Client: What surface does this nanobody cover on its target, the protein with UniProt accession Q9LMT1?

Target: MLEKESDLTAMEKPNNKHAADSFSSEDLVSPVKKAKKSEEVSGGGEAVAAVGNREAEEDKPSFVSEEKKEFLVEADVAEDKGARHTMEDVWVVLPDASLDFPGTLRCAHFAIYDGHGGRLAAEFAKKHLHLNVLSAGLPRELLDVKVAKKAILEGFRKTDELLLQKSVSGGWQDGATAVCVWILDQKVFVANIGDAKAVLARSSTTNELGNHTEAGNPLKAIVLTREHKAIYPQERSRIQKSGGVISSNGRLQGRLEVSRAFGDRHFKKFGVSATPDIHAFELTERENFMILGCDGLWEVFGPSDAVGFVQKLLKEGLHVSTVSRRLVKEAVKERRCKDNCTAIVIVFKRV

Starting nanobody: QVQLVESGGGLVQAGGSLRLSCAASGSIESSYAMGWYRQAPGKQRELVAAIMSKGSTRYADSVKGRFTISRGNAKNTVYLQMNSLSVEDTAVYYCAAEVQTEDEDTGLFFTVHYWGQGTQVTVSS

Computed backbone of the complex, before any changes:
Amino acid sequence: MLEKESDLTAMEKPNNKHAADSFSSEDLVSPVKKAKKSEEVSGGGEAVAAVGNREAEEDKPSFVSEEKKEFLVEADVAEDKGARHTMEDVWVVLPDASLDFPGTLRCAHFAIYDGHGGRLAAEFAKKHLHLNVLSAGLPRELLDVKVAKKAILEGFRKTDELLLQKSVSGGWQDGATAVCVWILDQKVFVANIGDAKAVLARSSTTNELGNHTEAGNPLKAIVLTREHKAIYPQERSRIQKSGGVISSNGRLQGRLEVSRAFGDRHFKKFGVSATPDIHAFELTERENFMILGCDGLWEVFGPSDAVGFVQKLLKEGLHVSTVSRRLVKEAVKERRCKDNCTAIVIVFKRV
Amino acid sequence: QVQLVESGGGLVQAGGSLRLSCAASGSIESSYAMGWYRQAPGKQRELVAAIMSKGSTRYADSVKGRFTISRGNAKNTVYLQMNSLSVEDTAVYYCAAEVQTEDEDTGLFFTVHYWGQGTQVTVSS
Repeated sequence: MLEKESDLTAMEKPNNKHAADSFSSEDLVSPVKKAKKSEEVSGGGEAVAAVGNREAEEDKPSFVSEEKKEFLVEADVAEDKGARHTMEDVWVVLPDASLDFPGTLRCAHFAIYDGHGGRLAAEFAKKHLHLNVLSAGLPRELLDVKVAKKAILEGFRKTDELLLQKSVSGGWQDGATAVCVWILDQKVFVANIGDAKAVLARSSTTNELGNHTEAGNPLKAIVLTREHKAIYPQERSRIQKSGGVISSNGRLQGRLEVSRAFGDRHFKKFGVSATPDIHAFELTERENFMILGCDGLWEVFGPSDAVGFVQKLLKEGLHVSTVSRRLVKEAVKERRCKDNCTAIVIVFKRV
Repeated sequence: QVQLVESGGGLVQAGGSLRLSCAASGSIESSYAMGWYRQAPGKQRELVAAIMSKGSTRYADSVKGRFTISRGNAKNTVYLQMNSLSVEDTAVYYCAAEVQTEDEDTGLFFTVHYWGQGTQVTVSS
């Protein structure tokens, strides 16, 4: 439930401004093709990240230096129309998201697209966004955080560009918000437009008094996304500079509550943007799971409440598929969510 | 920074009613939830009622049908209407809020839980 103010210092704090990606030392090794294709010549197994010359002291034998701290990623989705007659939420769960872009980096992708005014924009985003991100150069061999963020940004831009062209020719007025995750190796990227949320459940670092066994300790809820609504200062400023009017009910032109979305072609001239916020973080033993949800989920669950609910079920040994279904069932049946409700639970298990 | 101030507590006869109010100072437009907890002598603090940012409500089973949580027009105020009070409702009642806050160092958002000082409710037989 609500906790004491000790949560005020919840975040792991690298010392920088936008620094979920701050100390990615992989930036330092990006020019070095870590073992890229060295095995093409020899046909050996996975080559270590050696450049040109090989030295015995550089290539340690085996065991400890080669053991990676990898995570298994297990995820599943659940959805429910709630009290609506239609389902305008669309989702993607791809634990292996390489498609036609093979490479040595693990690539996983998860997304929820919350459609409004119909499902056409959400379905378009499901079909095109990840492909556009891959085509824009999402790293597949050597992790580079800046390149990954640039590919994600370009993927969103391209997807919206194509959707707007289709919307003109097809007469579509649909829009969709998005919350998206890419996992490249051990780095997680979260991108969003609109009011769907991603929440990370993370262990505390300060449990030195034996309570860091954390068997009974609550996980902290870290909200990885910022909502984009027309009434929020940065969003309002952009809209008003574009000539948009935010009515007393908080909606752009009296109609659109979100300030960022795919589609919504008639509102693009008033500052509605498909430009995402993008955050990245490294997986460590502290990151236990993530919850992606449309606004229907978060209408009836606070972030800490959802994390606690999921944590309890995982501690009971339930599989992620059951956990996701129970979460959505609780939202709809017990908490009476009336809107479409979709949730993806992504569990990180250390191997 | 948010401060929460409760009022409306006091002494009431069993079967009576009280209305608690909680006023928030500061900006809480990014709150996920506001609500009421209570702590009876010798017991742990427990949730009584919560109201989400869009108006969905939750109640402890022990108060369903007797208590109603609501927001004021300005949304900086939360009320708890308590009807059909019994001696088991005697406790210190705390207002609480779960608020989204941006970490200046990381740019990520985290939740902060704010608590009021509490107001005593005493139900006499």

Consultant: The modelled site spans strands, helices and adjoining loops, mixing hydrophobic and charged side chains. Every structure and binding effect here is inferred by computation, not observed. Numbering runs sequentially along each chain, without an antibody scheme.

Client: The start is our working design. Comment on whether R58D in CDR2 with F110I in CDR3 favours or disfavours binding.

Consultant: The start has no reliable placement, so its Arg58 and Phe110 have no assignable partners. The pair is predicted to disfavour binding. This mutant cannot be placed either, leaving the result unexplained.

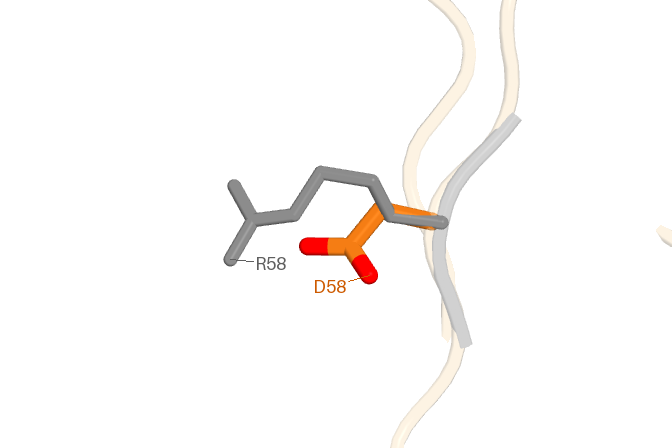
R58D, with the old binder overlaid on the new pose and no target residue near enough to draw; close-ups show old side chains gray, new ones orange and target residues blue. Here and below, any dashes link polar atoms that lie close in one sampled model; the text follows the consensus of the predictions, so the two can differ.

Client: Could R58D with the CDR3 swap E98S cost the binder some grip?

Consultant: Neither original residue has dependable contacts. Yes, the predicted grip loosens. The placement remains uncertain, and neither swap can be blamed individually.

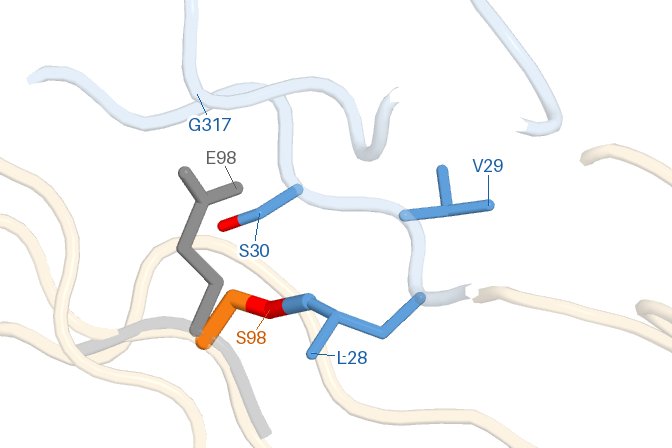
E98S, with the old binder overlaid on the new pose, near target Leu28, Val29, Ser30 and Gly317.

Client: Does combining Q100E, D105E and L108F, all in CDR3, hurt binding?

Consultant: Again, the old partners are unknown. No, it is predicted to help, and this mutant becomes the working design. Phe108 rests against target Ile222, Leu224 and His279, while neither glutamate makes lasting contact. An aromatic ring plausibly suits that largely hydrophobic patch, but the three swaps share the credit.

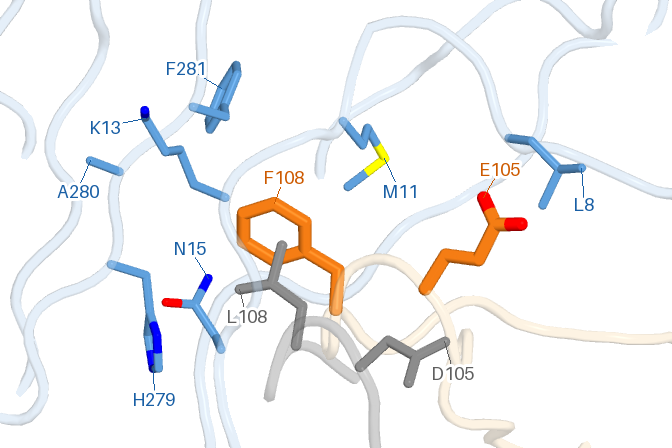
L108F and D105E, with target residues including His279, Ala280 and Phe281.

Client: If we swap in K54M and E105D, does the binder hold on any differently?

Consultant: Lys54, in CDR2, touches target Glu299 and sits near the like-charged Lys229; binder Glu105 has no regular partner. Yes, it is expected to lose hold. No trustworthy pose emerges, so whether removing that charge repulsion does any good is unclear.

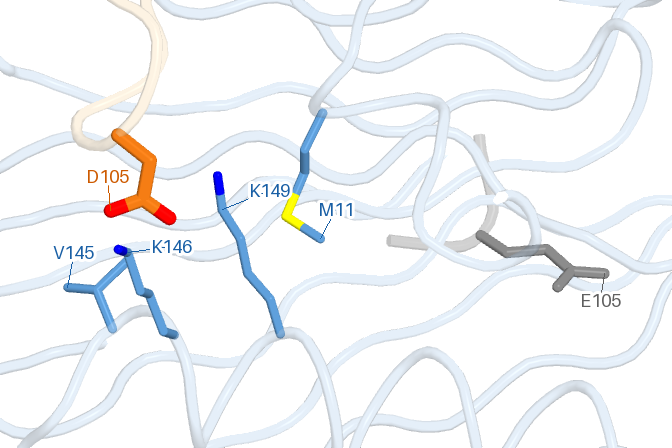
E105D, with the old binder overlaid on the new pose, near target Met11, Val145, Lys146 and Lys149.

Client: Is the E100M mutant stronger or weaker than the working design?

Consultant: Glu100 touches nothing consistently on the target. The mutant is predicted to be about on par, so the glutamate stays. The binder shifts, putting Met100 against target Val223 and its own Tyr32 against target Lys197. Binder Ser27 meets target Asp21, but binder Glu29 approaches that acid too, perhaps offsetting the gains.

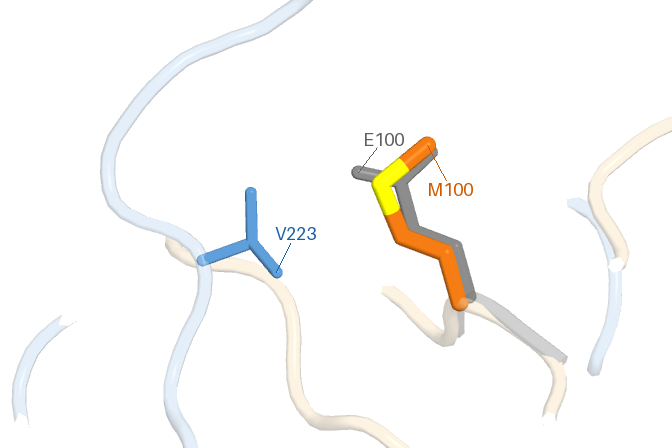
E100M, with the old binder overlaid on the new pose, beside target Val223.

Client: Is binding enhanced by M52Q with E105D?

Consultant: Met52, in CDR2, leans on target Phe301, and Glu105 lacks a stable partner. No, predicted binding is diminished. The mutant has no settled position. Polar glutamine may suit the target's ring less than methionine does, though the second swap confounds that reading.

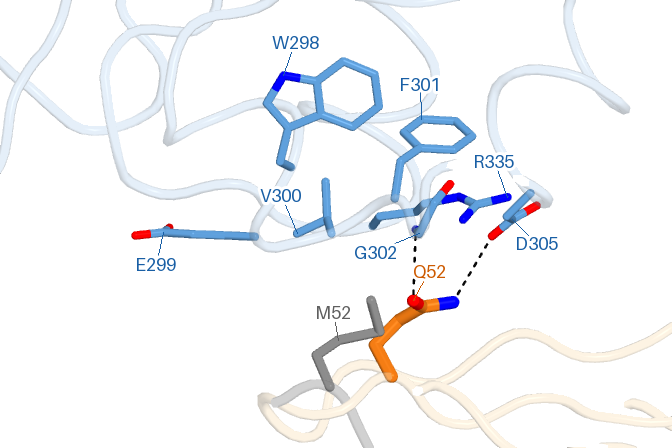
M52Q, with target residues including Glu299, Val300 and Phe301.

Client: Comment on whether D103S with E105D favours or disfavours binding.

Consultant: Neither CDR3 acid engages the target steadily. In the prediction, the pair disfavours binding. The pose becomes uncertain, and contacts offer no explanation.

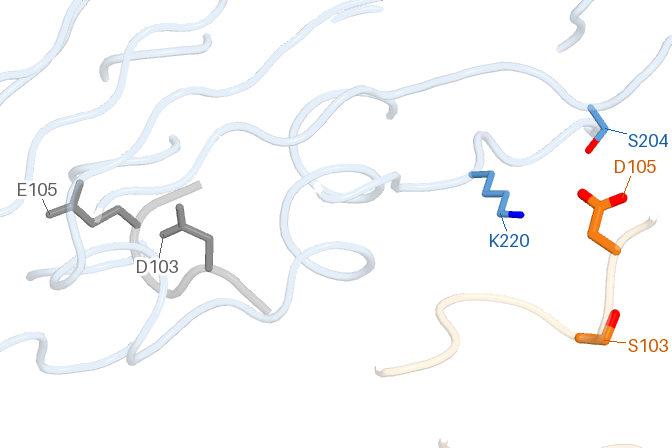
E105D and D103S, with the old binder overlaid on the new pose, near target Ser204 and Lys220.

Client: Could E105M with T106F cost some grip?

Consultant: Thr106, like its CDR3 neighbour Glu105, has no persistent target contact. Yes, the computed grip loosens, with no reliable placement. Every mutant replacing Glu105 has fared worse, hinting that it matters, but each also carries another swap.

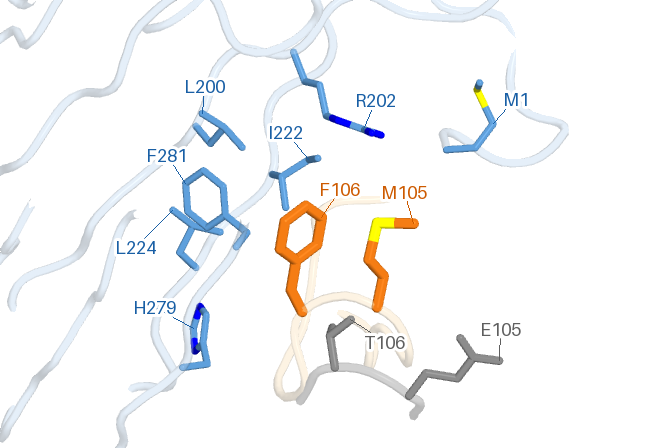
T106F and E105M, with the old binder overlaid on the new pose, near target Arg202, Ile222, Leu224 and His279.

Client: Does F110I with V112T, both in CDR3, hurt binding?

Consultant: Phe110 lies against target Lys220, while Val112 has no consistent partner. No, it is predicted to help greatly, and this becomes the working design. Ile110 nestles against target strand residues Ala221 and Ile222, and Thr112 grazes target Ser304.

The binder repositions: its Tyr32 meets target Gly302, and its Asp103 and Glu105 form salt bridges with target Lys220 and Arg202 respectively, although its Glu98 loses a hydrogen bond to Ser304. The smaller isoleucine may let CDR3 settle along the strand. However, neither swap is isolated, and F110I fares worse when paired with R58D in the starting sequence.

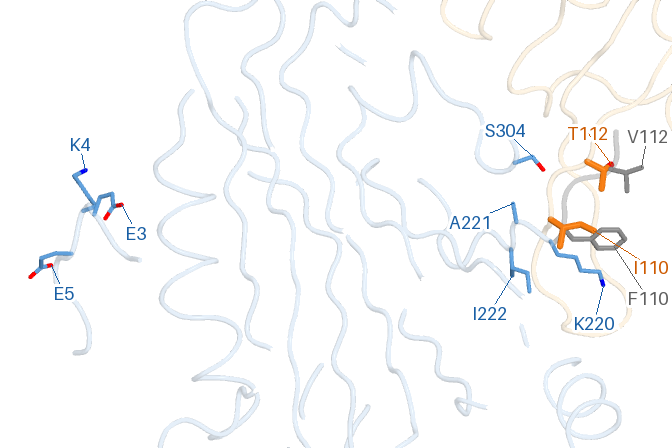
F110I and V112T, with target residues including Lys220, Ala221, Ile222 and Ser304.

Client: If we swap in T111L, does the binder hold on any differently?

Consultant: Thr111, in CDR3, pairs backbones with target Ala221, touches Pro303 and hydrogen-bonds to Ser304's backbone. Yes, the modelled binder loses hold. Leu111 still touches Pro303, but packs and pairs backbones with target Gly43. The altered pose separates binder Tyr32 from target Gly302, and binder Met52 from target Glu299 and Val300. Threonine's small size and hydroxyl probably help seat the loop between strand and helix.

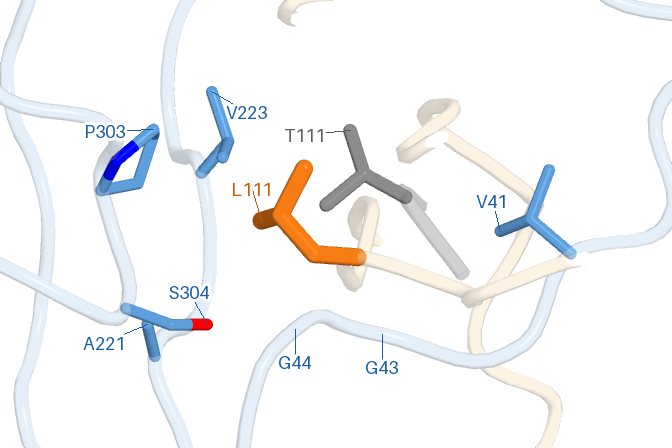
T111L, with the old binder overlaid on the new pose, near target Gly43, Ala221, Pro303 and Ser304.

Client: Is the H113S mutant stronger or weaker than the working design?

Consultant: His113, in CDR3, only brushes target Ser304. The mutant is predicted to be weaker. Ser113 instead lies along target Glu12 through Asn15, hydrogen-bonding to their backbone, while binder Tyr32 and Met52 again lose contacts. The new bonds apparently do not compensate for the displaced pose.

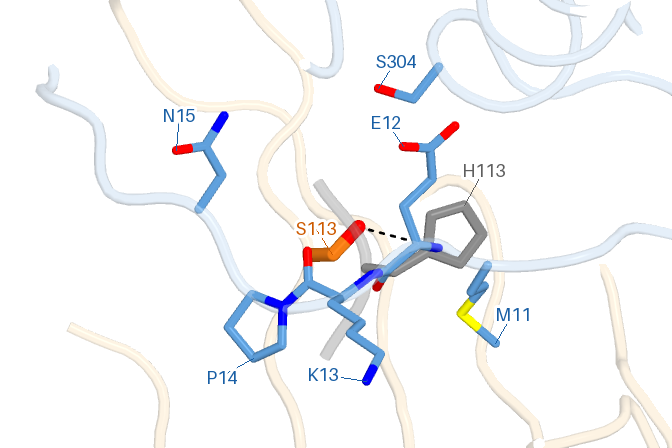
H113S, with target Met11 through Asn15 and Ser304.

Client: Is binding enhanced by H113Y?

Consultant: It replaces that same light touch on target Ser304. Yes, predicted binding is enhanced, and the working design takes up the swap. The pose adjusts, and Tyr113 presses against Ser304. A larger ring may reach this helix better than histidine, which would also fit little serine's poorer showing.

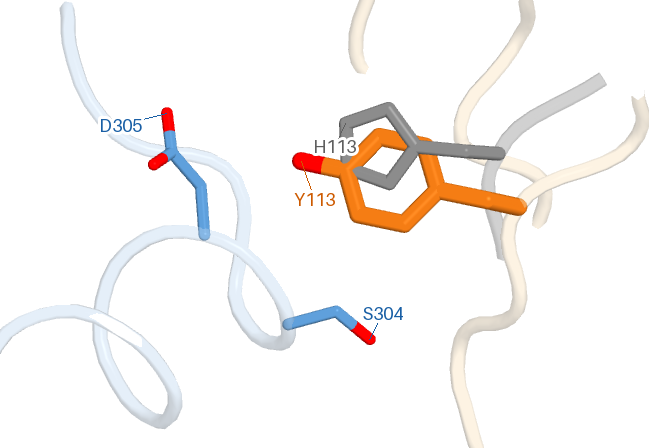
H113Y, beside target Ser304 and Asp305.

Client: Comment on whether E98N favours or disfavours binding.

Consultant: In the current working design, Glu98 contacts target Gly302 and again hydrogen-bonds to Ser304, through both its backbone and side chain. The swap is predicted to disfavour binding strongly. No dependable pose survives. Asparagine, shorter and uncharged, probably cannot reproduce those bonds; serine, in the earlier paired swap, shares both limitations.

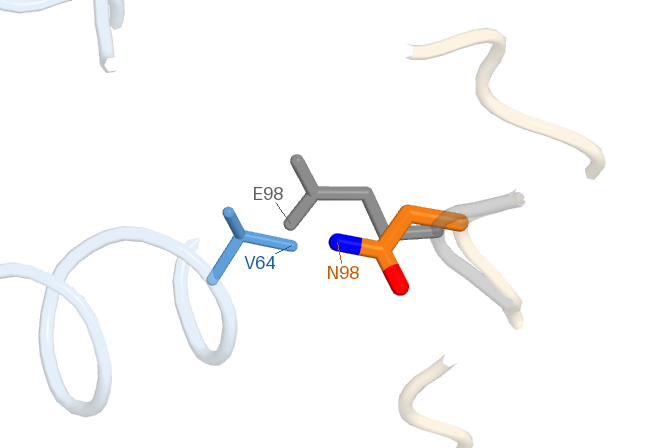
E98N, with the old binder overlaid on the new pose, near target Val64.

Client: Could F109I cost the binder some grip?

Consultant: Phe109, in CDR3, rests on target Asn16 and Arg226 and pairs backbones with Val223. Yes, the predicted grip loosens slightly, so phenylalanine stays. Ile109 keeps the backbone bond and packs against Val223 instead. Binder Ser56 and Glu105 gain hydrogen bonds elsewhere, perhaps softening the loss of the ring's contacts.

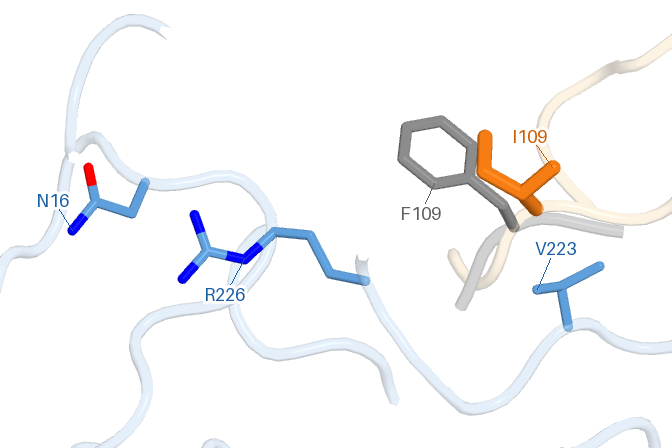
F109I, with target Asn16, Val223 and Arg226.

Client: Which design ranks best overall?

Consultant: The mutant carrying Q100E, D105E, L108F, F110I, V112T and H113Y. It is predicted to bind far better than the start, with a confidently modelled interface.

Its sequence: QVQLVESGGGLVQAGGSLRLSCAASGSIESSYAMGWYRQAPGKQRELVAAIMSKGSTRYADSVKGRFTISRGNAKNTVYLQMNSLSVEDTAVYYCAAEVETEDEETGFFITTYYWGQGTQVTVSS

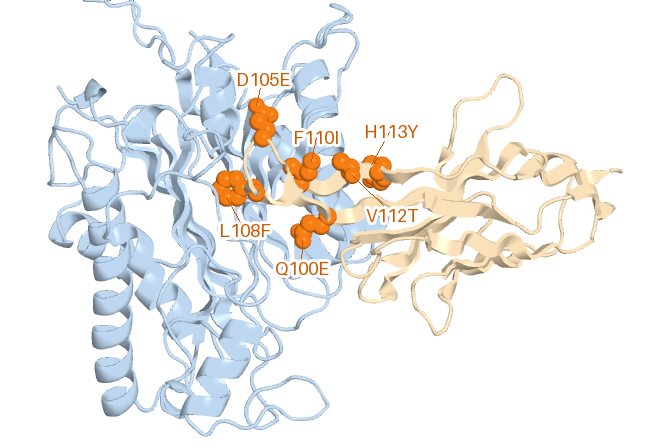
The whole final complex, with the target pale blue, the binder pale orange and side chains differing from the start as orange spheres.

Client: What does this target want from a binder?

Consultant: The predictions favour a CDR3 lying along the target strand, with Phe109 and Thr111 pairing backbones with target Val223 and Ala221. Hydrophobic side chains suit this stretch: rings at binder positions 108 and 109, and isoleucine at 110, although 108 and 110 are never tested alone. Around target Ser304, single swaps support a long hydrogen-bond acceptor at binder position 98, a small hydroxyl-bearing residue at 111 and a large aromatic at 113.

With less direct evidence, the models favour binder Met52 against target Glu299 through Phe301, Tyr32 near target Lys197 and Gly302, and complementary charges: binder Arg58 with target Asp305, Asp103 with target Lys220, and Glu105 with target Arg202 and Arg286. On the binder, they argue against shortening Glu98, putting leucine at 111 or serine at 113 and, more tentatively, replacing Glu105.